The site on this KTSC domain-containing protein posed two chemical problems: its β-strands needed partners for their backbone hydrogen bonds, and their side chains mixed aromatic and aliphatic groups with charges of both signs. The starting design, a 78-residue minibinder, paired one long strand with these strands and laid two helices against their side chains.

Target sequence: MRTATFDYTEMAVVDSSFIDAVYYNTGTSELAVSMLNGDTHFYADVPARVFYDMVDGPSAGAAYNREVKDQYTNIAGGPVHEVQFVEHEVGVTKRFNVKAVVEFQQWFDAESAADAARQMEKYMAPNYGSVSITEVKEVG

Starting binder: GPPVRDEEGKIAETVRLEAEVTVDGNDPEARRLVREFNAAMREYERLRRAGASPAAVREAVDRVMRIMRQLQEVARRQ

The predicted pose of the binder on its target:
Amino acid sequence: MRTATFDYTEMAVVDSSFIDAVYYNTGTSELAVSMLNGDTHFYADVPARVFYDMVDGPSAGAAYNREVKDQYTNIAGGPVHEVQFVEHEVGVTKRFNVKAVVEFQQWFDAESAADAARQMEKYMAPNYGSVSITEVKEVG
Amino acid sequence: GPPVRDEEGKIAETVRLEAEVTVDGNDPEARRLVREFNAAMREYERLRRAGASPAAVREAVDRVMRIMRQLQEVARRQ
Repeated sequence: MRTATFDYTEMAVVDSSFIDAVYYNTGTSELAVSMLNGDTHFYADVPARVFYDMVDGPSAGAAYNREVKDQYTNIAGGPVHEVQFVEHEVGVTKRFNVKAVVEFQQWFDAESAADAARQMEKYMAPNYGSVSITEVKEVG
Repeated sequence: GPPVRDEEGKIAETVRLEAEVTVDGNDPEARRLVREFNAAMREYERLRRAGASPAAVREAVDRVMRIMRQLQEVARRQ
């Protein structure tokens, strides 16, 4: 079994259909892209702007496909399944802001939309407690 | 518009939840929970795109929110 260690100075968990997180070392210019399938890909000589394009842009997956995949030398020659990520404090923000925005549908045996909304609020209180309901909408 | 009813006359409502937490990234437990959060969010999104049953989507939402509560607890201890 192949295990690697990757030292990083910055990381971000990203919103992507296939990328889990990205890790970057500003000192070595190395990038690690951890995939949702469990594989990690390592790249050499990656400019910091490429990391920030993935993190700050509208789609980490699109940026990866456009700017990283097949553009830089893959250090390990292929994916690695087990990686120990080691954080170094140089140039690294020490705090992660994690935000969840989720939507789901619930069906109610109700006489009206207003009645269903009342039932929904009762359903939410015991299950989600301290979480804010920001929107309740009819399924159109 | 009028509410959508299924064949049994039930009314569907869409609920949007938001939760947010900031954690110290030097804490290994925080980093593990963020990774688990990302995996749970990916599964939730996969189920949504696949048109999975409302029950399956709700279970995925419950998992995401449970991890968020764990992150909030870690944040309080930091």

All structures and binding effects described here were predicted, and experiments might show otherwise. Each mutant was made from, and compared with, the best design so far, called the parent.

For the Lys10Met mutant, predicted binding was unchanged. In the loop preceding the binder's strand, methionine lay against target Trp107, Phe108 and Asp109 as lysine had, suggesting that the positive charge was dispensable. The parent was kept.

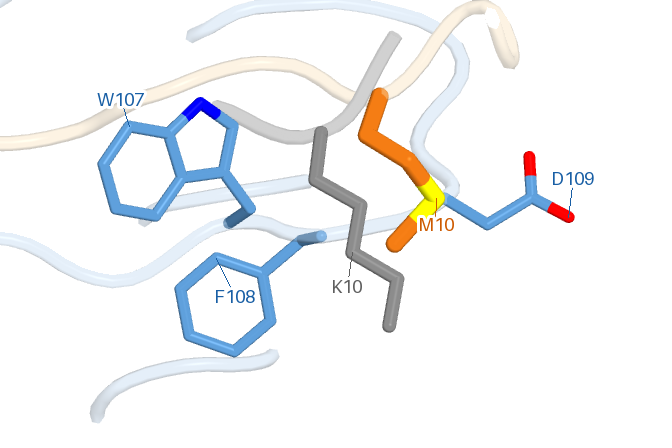
Lys10Met beside target Trp107, Phe108 and Asp109, with the old side chain gray, the new one orange and target residues blue. Each close-up shows one of several predicted models, with close polar atoms joined by dashes; a bond that most other predictions lack is treated as absent in the text.

Versus the parent, Val57Leu was predicted to be an equally good binder and was not adopted. Valine in the second helix had rested on target Phe104, whereas leucine only grazed target Glu103, so that contact appeared to matter little.

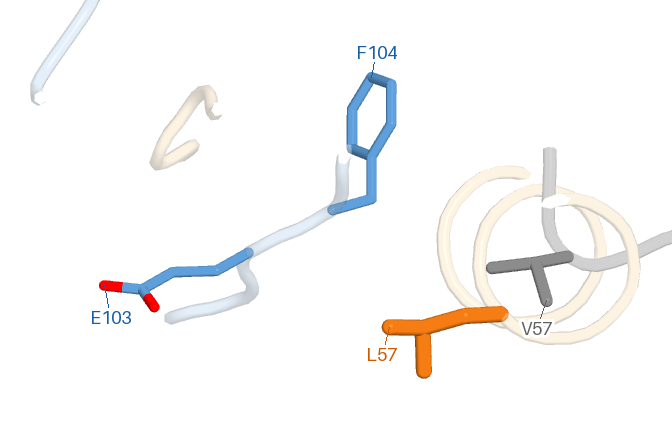
Val57Leu with target Glu103 and Phe104.

With Asp62Leu, the modelled interface bound no differently. This second-helix position gave up a hydrogen bond to target Tyr128 but still touched that residue and now met Asn127. The added packing may have offset this loss and those along the binder's strand. Aspartate stayed.

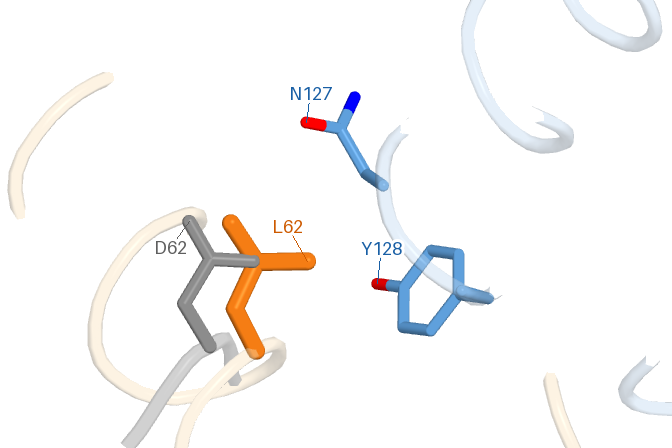
Asp62Leu with target Asn127 and Tyr128.

For Val57Leu/Val61Trp, predicted binding deteriorated, and the pair was discarded. The mutant could not be placed reliably on the target. Binder Val61, in the second helix, had sat among target Val102, Phe104 and Tyr128. Since Val57Leu alone was tolerated, tryptophan probably crowded this space, by itself or together with the leucine.

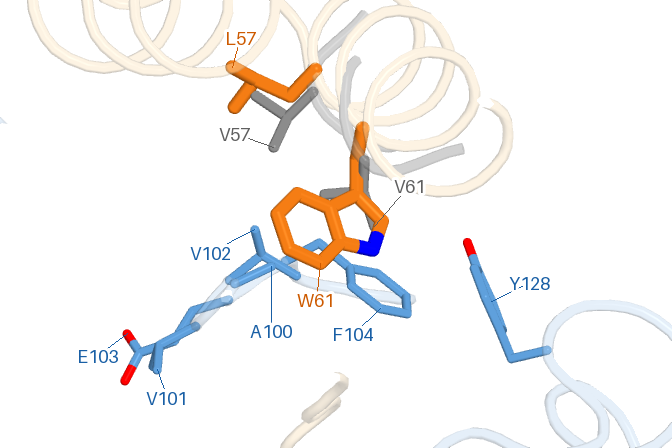
Val57Leu/Val61Trp laid onto the parent's pose, with target Val102, Phe104 and Tyr128.

Lys10Arg was expected to bind as well as the parent, which was retained. Arginine, another long, flexible side chain, preserved the loop's contacts with target Trp107, Phe108 and Asp109. Some backbone hydrogen bonds to target Thr134 and Lys137 disappeared without evident cost.

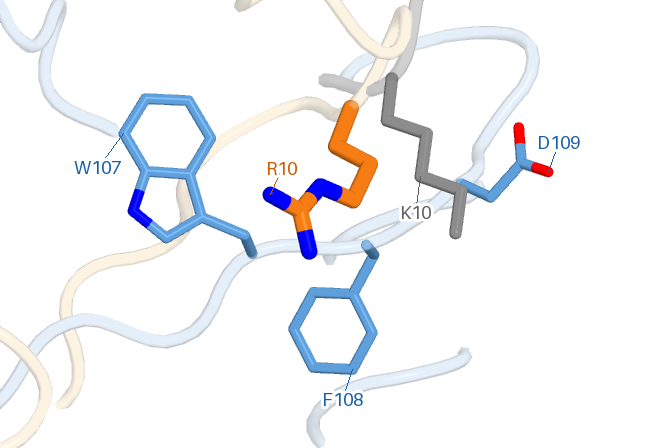
Lys10Arg with target Trp107, Phe108 and Asp109.

The Val61Phe interface was computed to bind no differently. Phenylalanine kept valine's contacts and also reached target Glu103 and Met124, while binder Leu17 lost touch with target Val102. A single ring apparently fitted but offered no net gain, and valine remained.

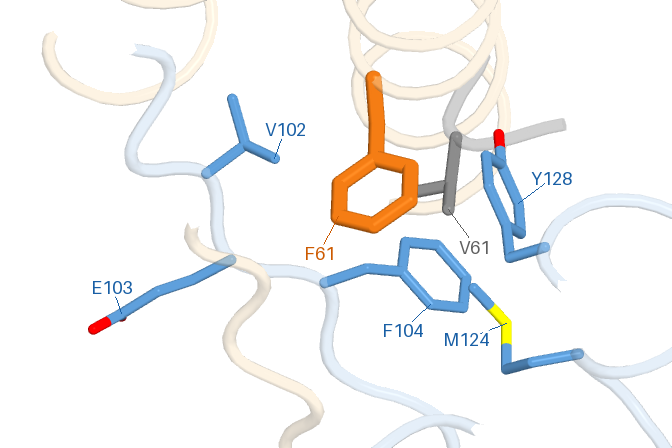
Val61Phe among target Val102, Glu103, Phe104, Met124 and Tyr128.

For Arg31Leu, predicted binding persisted unchanged. Leucine in the first helix settled against target Phe96, which arginine had only brushed, but this nonpolar contact seemed to add little and the mutation was dropped.

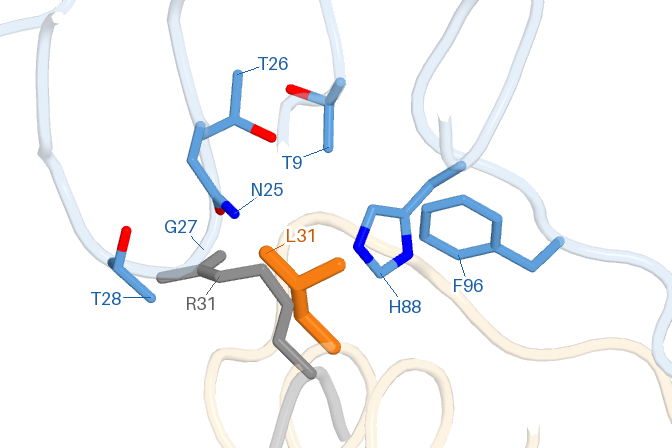
Arg31Leu with target Phe96, His88 and Asn25 to Thr28.

Versus the parent, Thr14Leu was predicted to be the stronger binder. This strand position kept its backbone hydrogen bond with target Lys137 and now also packed against Lys137 and Glu103. Leucine plausibly covered the methylene groups of these charged side chains, beyond threonine's reach. The mutant became the parent.

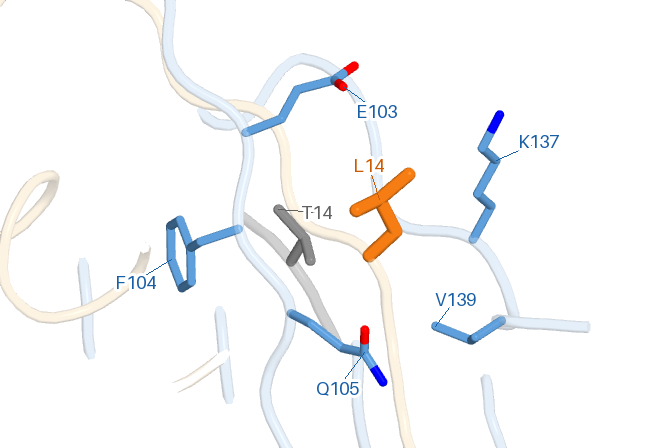
Thr14Leu with target Glu103, Gln105, Lys137 and Val139.

With Met68Asp, the modelled interface bound worse. Methionine in the second helix had covered target Val98 and Lys99, whereas aspartate made only glancing contact with target Tyr128 and Val131. Lost packing and a carboxylate in largely nonpolar surroundings were the likely costs. Methionine was kept.

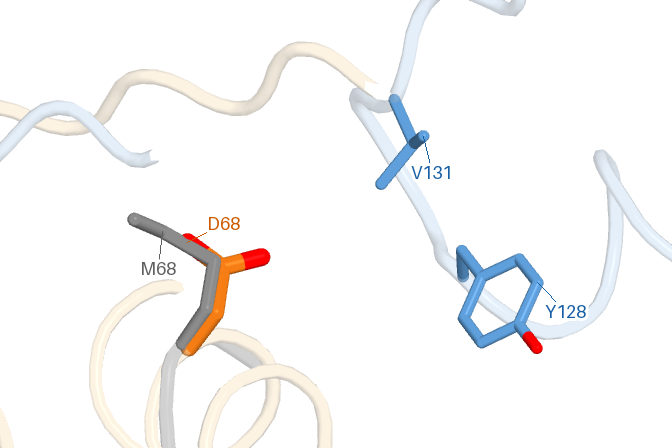
Met68Asp with target Tyr128 and Val131, the parent laid onto the new pose.

For Lys10Trp, predicted binding weakened, so lysine stayed. Tryptophan still touched target Phe108 and Asp109 but no longer Trp107, which also lost its contact with binder Asp6. Lysine, methionine and arginine had all reached that ring, suggesting that a flexible chain fitted where a rigid indole could not.

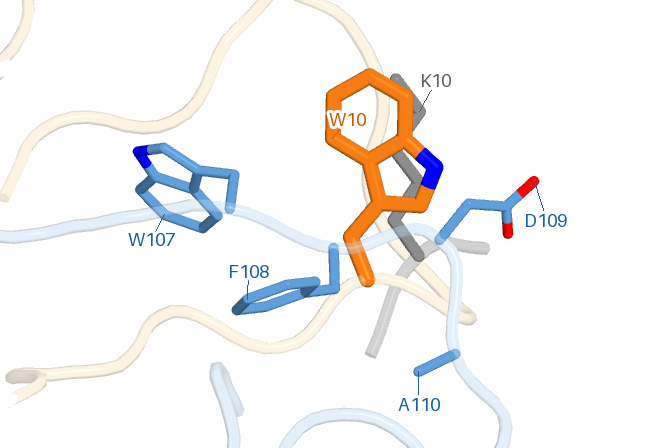
Lys10Trp with target Trp107, Phe108, Asp109 and Ala110.

Val23Tyr/Tyr44Trp was predicted to be a far weaker binder than the parent and was set aside. No dependable bound structure emerged. In the parent, strand residue Val23 had paired with and leaned on target Phe96, while first-helix Tyr44 had touched target Val102 and hydrogen-bonded to the Glu103 backbone. Either enlargement might have disturbed the fit.

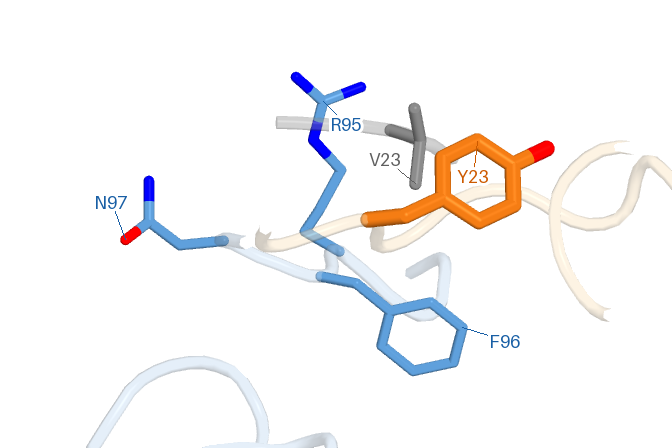
Val23Tyr laid onto the parent's pose, with target Arg95, Phe96 and Asn97.

With Glu13Phe/Arg48Lys, the modelled interface bound far better, and both mutations were carried forward. On the binder's strand, Phe13 kept the backbone pairing with target Gln106 and the contacts with Phe108, Ala113, Ala116 and Val136, and extended its packing to Ala110, Ser112, Lys137 and Glu138. This largely nonpolar pocket plausibly suited a ring better than a carboxylate. In the first helix, Lys48 preserved the salt bridge to target Glu103 and added a hydrogen bond to its backbone. The gain could not be assigned to either mutation alone.

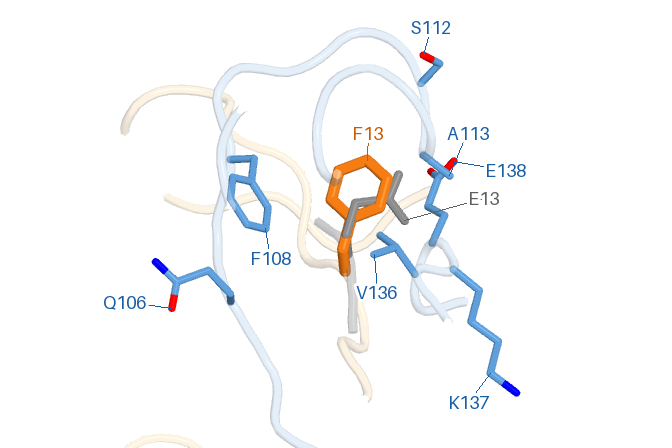
Glu13Phe among target Gln106, Phe108, Ala113, Val136 and Glu138.

For Ile11Lys, predicted binding improved. At the start of the binder's strand, isoleucine had paired with target Phe108 and touched Glu138. Lysine kept both interactions and formed salt bridges with target Glu111 and Glu138, so charge complementarity probably explained the gain. This mutant became the parent.

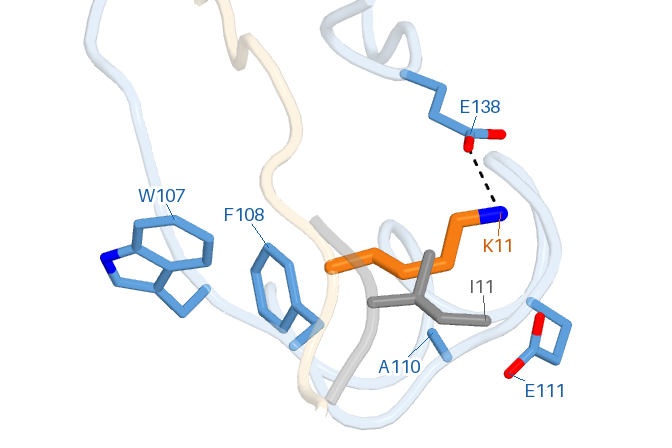
Ile11Lys with target Phe108, Glu111 and Glu138.

Versus the parent, Ala19Ile/Tyr44Ile was expected to be the weaker binder and was rejected. On the strand, Ile19 met target Ala100 and Val131 as alanine had. Binder Ile44 lost the hydrogen bond to the target Glu103 backbone and scarcely reached Val102, and binder Lys48 lost its salt bridge. These changes pointed toward position 44, although crowding at position 19 could not be excluded.

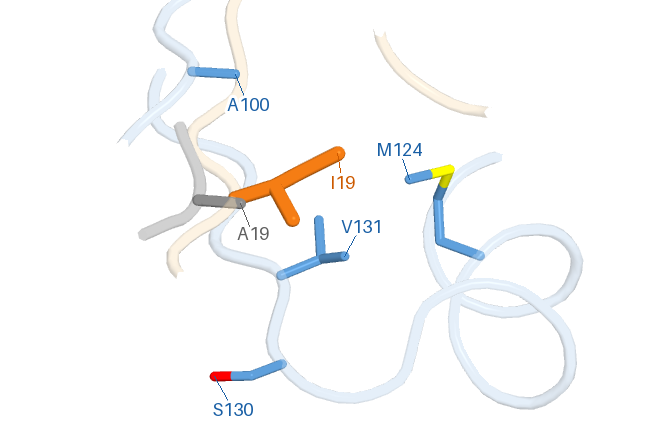
Ala19Ile with target Ala100, Met124, Ser130 and Val131.

The Val4Ile interface was computed to bind no differently. Either side chain in the binder's N-terminal loop rested on target Trp107, and the extra carbon found no new partner. Valine was retained.

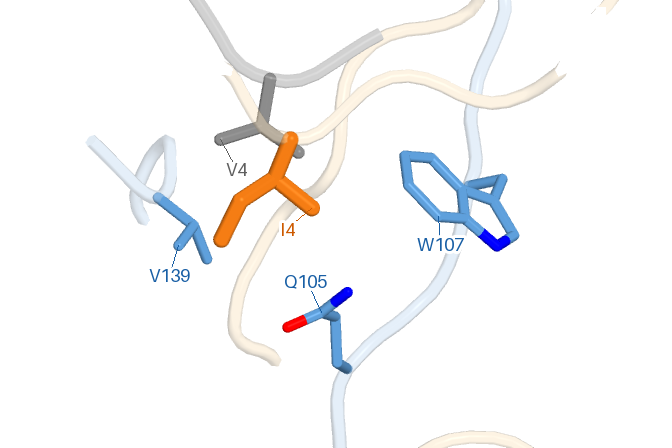
Val4Ile with target Gln105, Trp107 and Val139, the parent laid onto the new pose.

For Tyr44Trp, predicted binding was unchanged, and tyrosine stayed. Tryptophan, also an aromatic hydrogen-bond donor, maintained the contact with target Val102 and the bond to the Glu103 backbone. This implicated Val23Tyr in the earlier Val23Tyr/Tyr44Trp loss, although the parent had since changed.

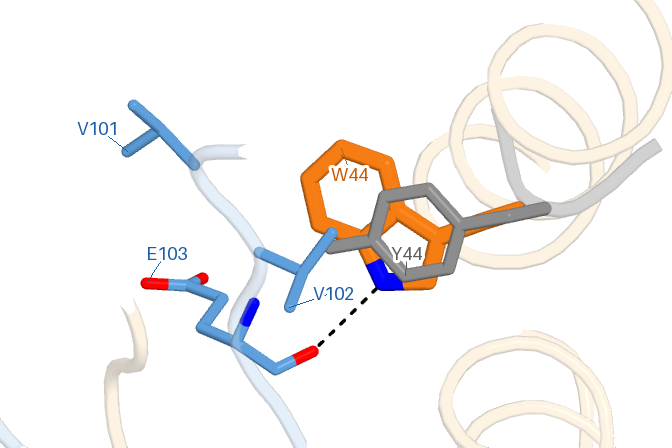
Tyr44Trp with target Val101, Val102 and Glu103.

Phe13Leu/Lys48Glu was predicted to bind far more weakly than the parent and was discarded. Binder Leu13 filled less of the pocket, no longer reaching target Ala110, Ser112, Ala113 or Ala116. Binder Glu48 lost the salt bridge and hydrogen bond to target Glu103 and put a like charge near it. Either change could have been costly, and their effects were not separated.

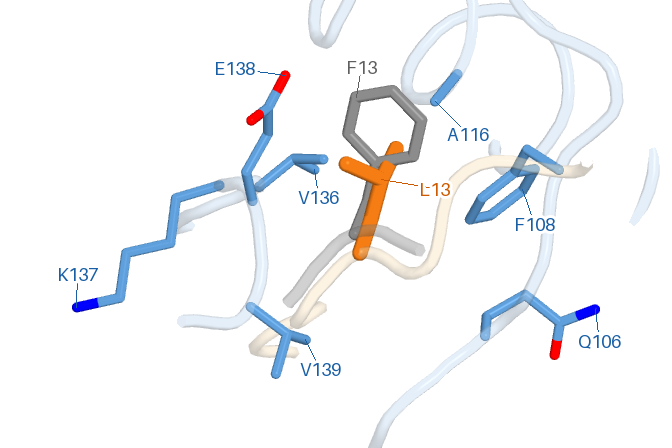
Phe13Leu with target Gln106, Phe108, Ala116, Val136 and Glu138.

With Arg69His, the modelled interface bound no differently. Histidine in the second helix still lay against target Tyr128 and Gly129, while the hydrogen bond moved from the backbone of target Pro126 to that of Asn127. The exchange appeared even, and arginine remained.

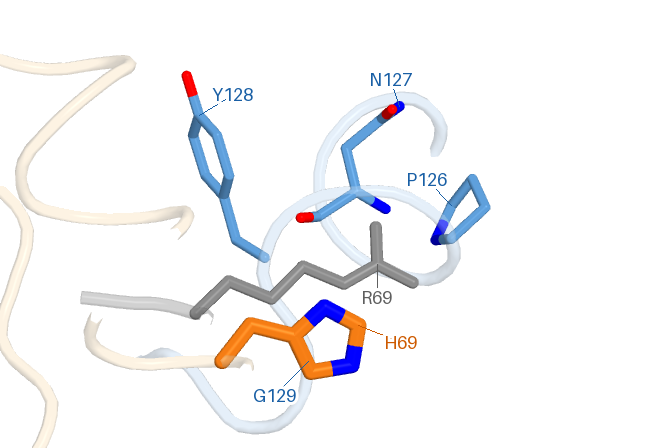
Arg69His with target Pro126, Asn127, Tyr128 and Gly129.

For Phe37Tyr, predicted binding held steady, and the parent was kept. The first-helix ring stayed on target Val98 and Ala100 and gained a hydrogen bond to the Lys99 backbone. Binder Met68, however, withdrew from target Val98 and Lys99, perhaps cancelling any benefit.

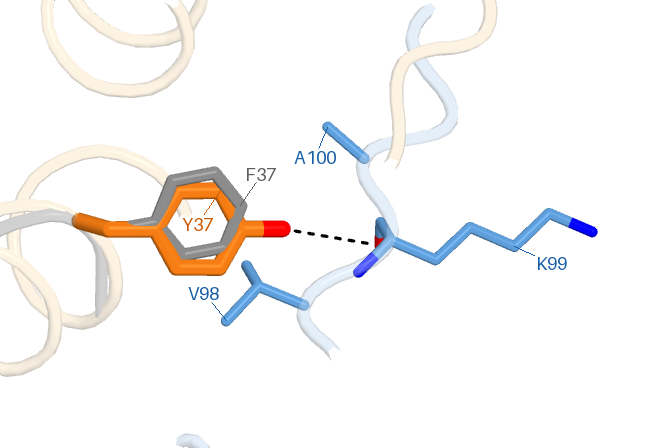
Phe37Tyr with target Val98, Lys99 and Ala100, the parent laid onto the new pose.

The best design overall carried Ile11Lys/Glu13Phe/Thr14Leu/Arg48Lys. Its interface was modelled with confidence, and it was predicted to bind far better than the starting design.

Final binder: GPPVRDEEGKKAFLVRLEAEVTVDGNDPEARRLVREFNAAMREYERLKRAGASPAAVREAVDRVMRIMRQLQEVARRQ

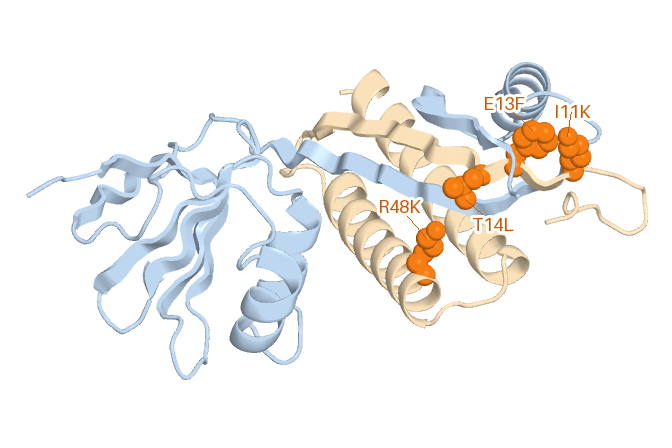
The final complex, with the target pale blue, the binder pale orange and side chains that differ from the start as orange spheres.

Taken together, the predictions favored a binder strand, roughly residues 11 to 23, whose backbone paired with target Phe96 to Phe108 on one side and Ser132 to Val139 on the other. Along it they favored a cation at position 11 for target Glu111 and Glu138, and leucine at 14 against target Glu103 and Lys137. Phenylalanine at 13, in the pocket by target Phe108 and Val136, was favored jointly with lysine at 48 beside target Glu103. Binder position 10 accepted long, flexible side chains, position 44 accepted aromatic hydrogen-bond donors, and position 61 accepted valine or phenylalanine. The single substitutions tried at binder positions 4, 31, 37, 57, 62 and 69 brought no advantage. The predictions disfavored tryptophan at binder position 10 and aspartate at 68. On the less certain evidence of double mutants, they also argued against tyrosine at 23, tryptophan at 61, isoleucines at 19 and 44 together, and a smaller residue at 13 combined with an acid at 48.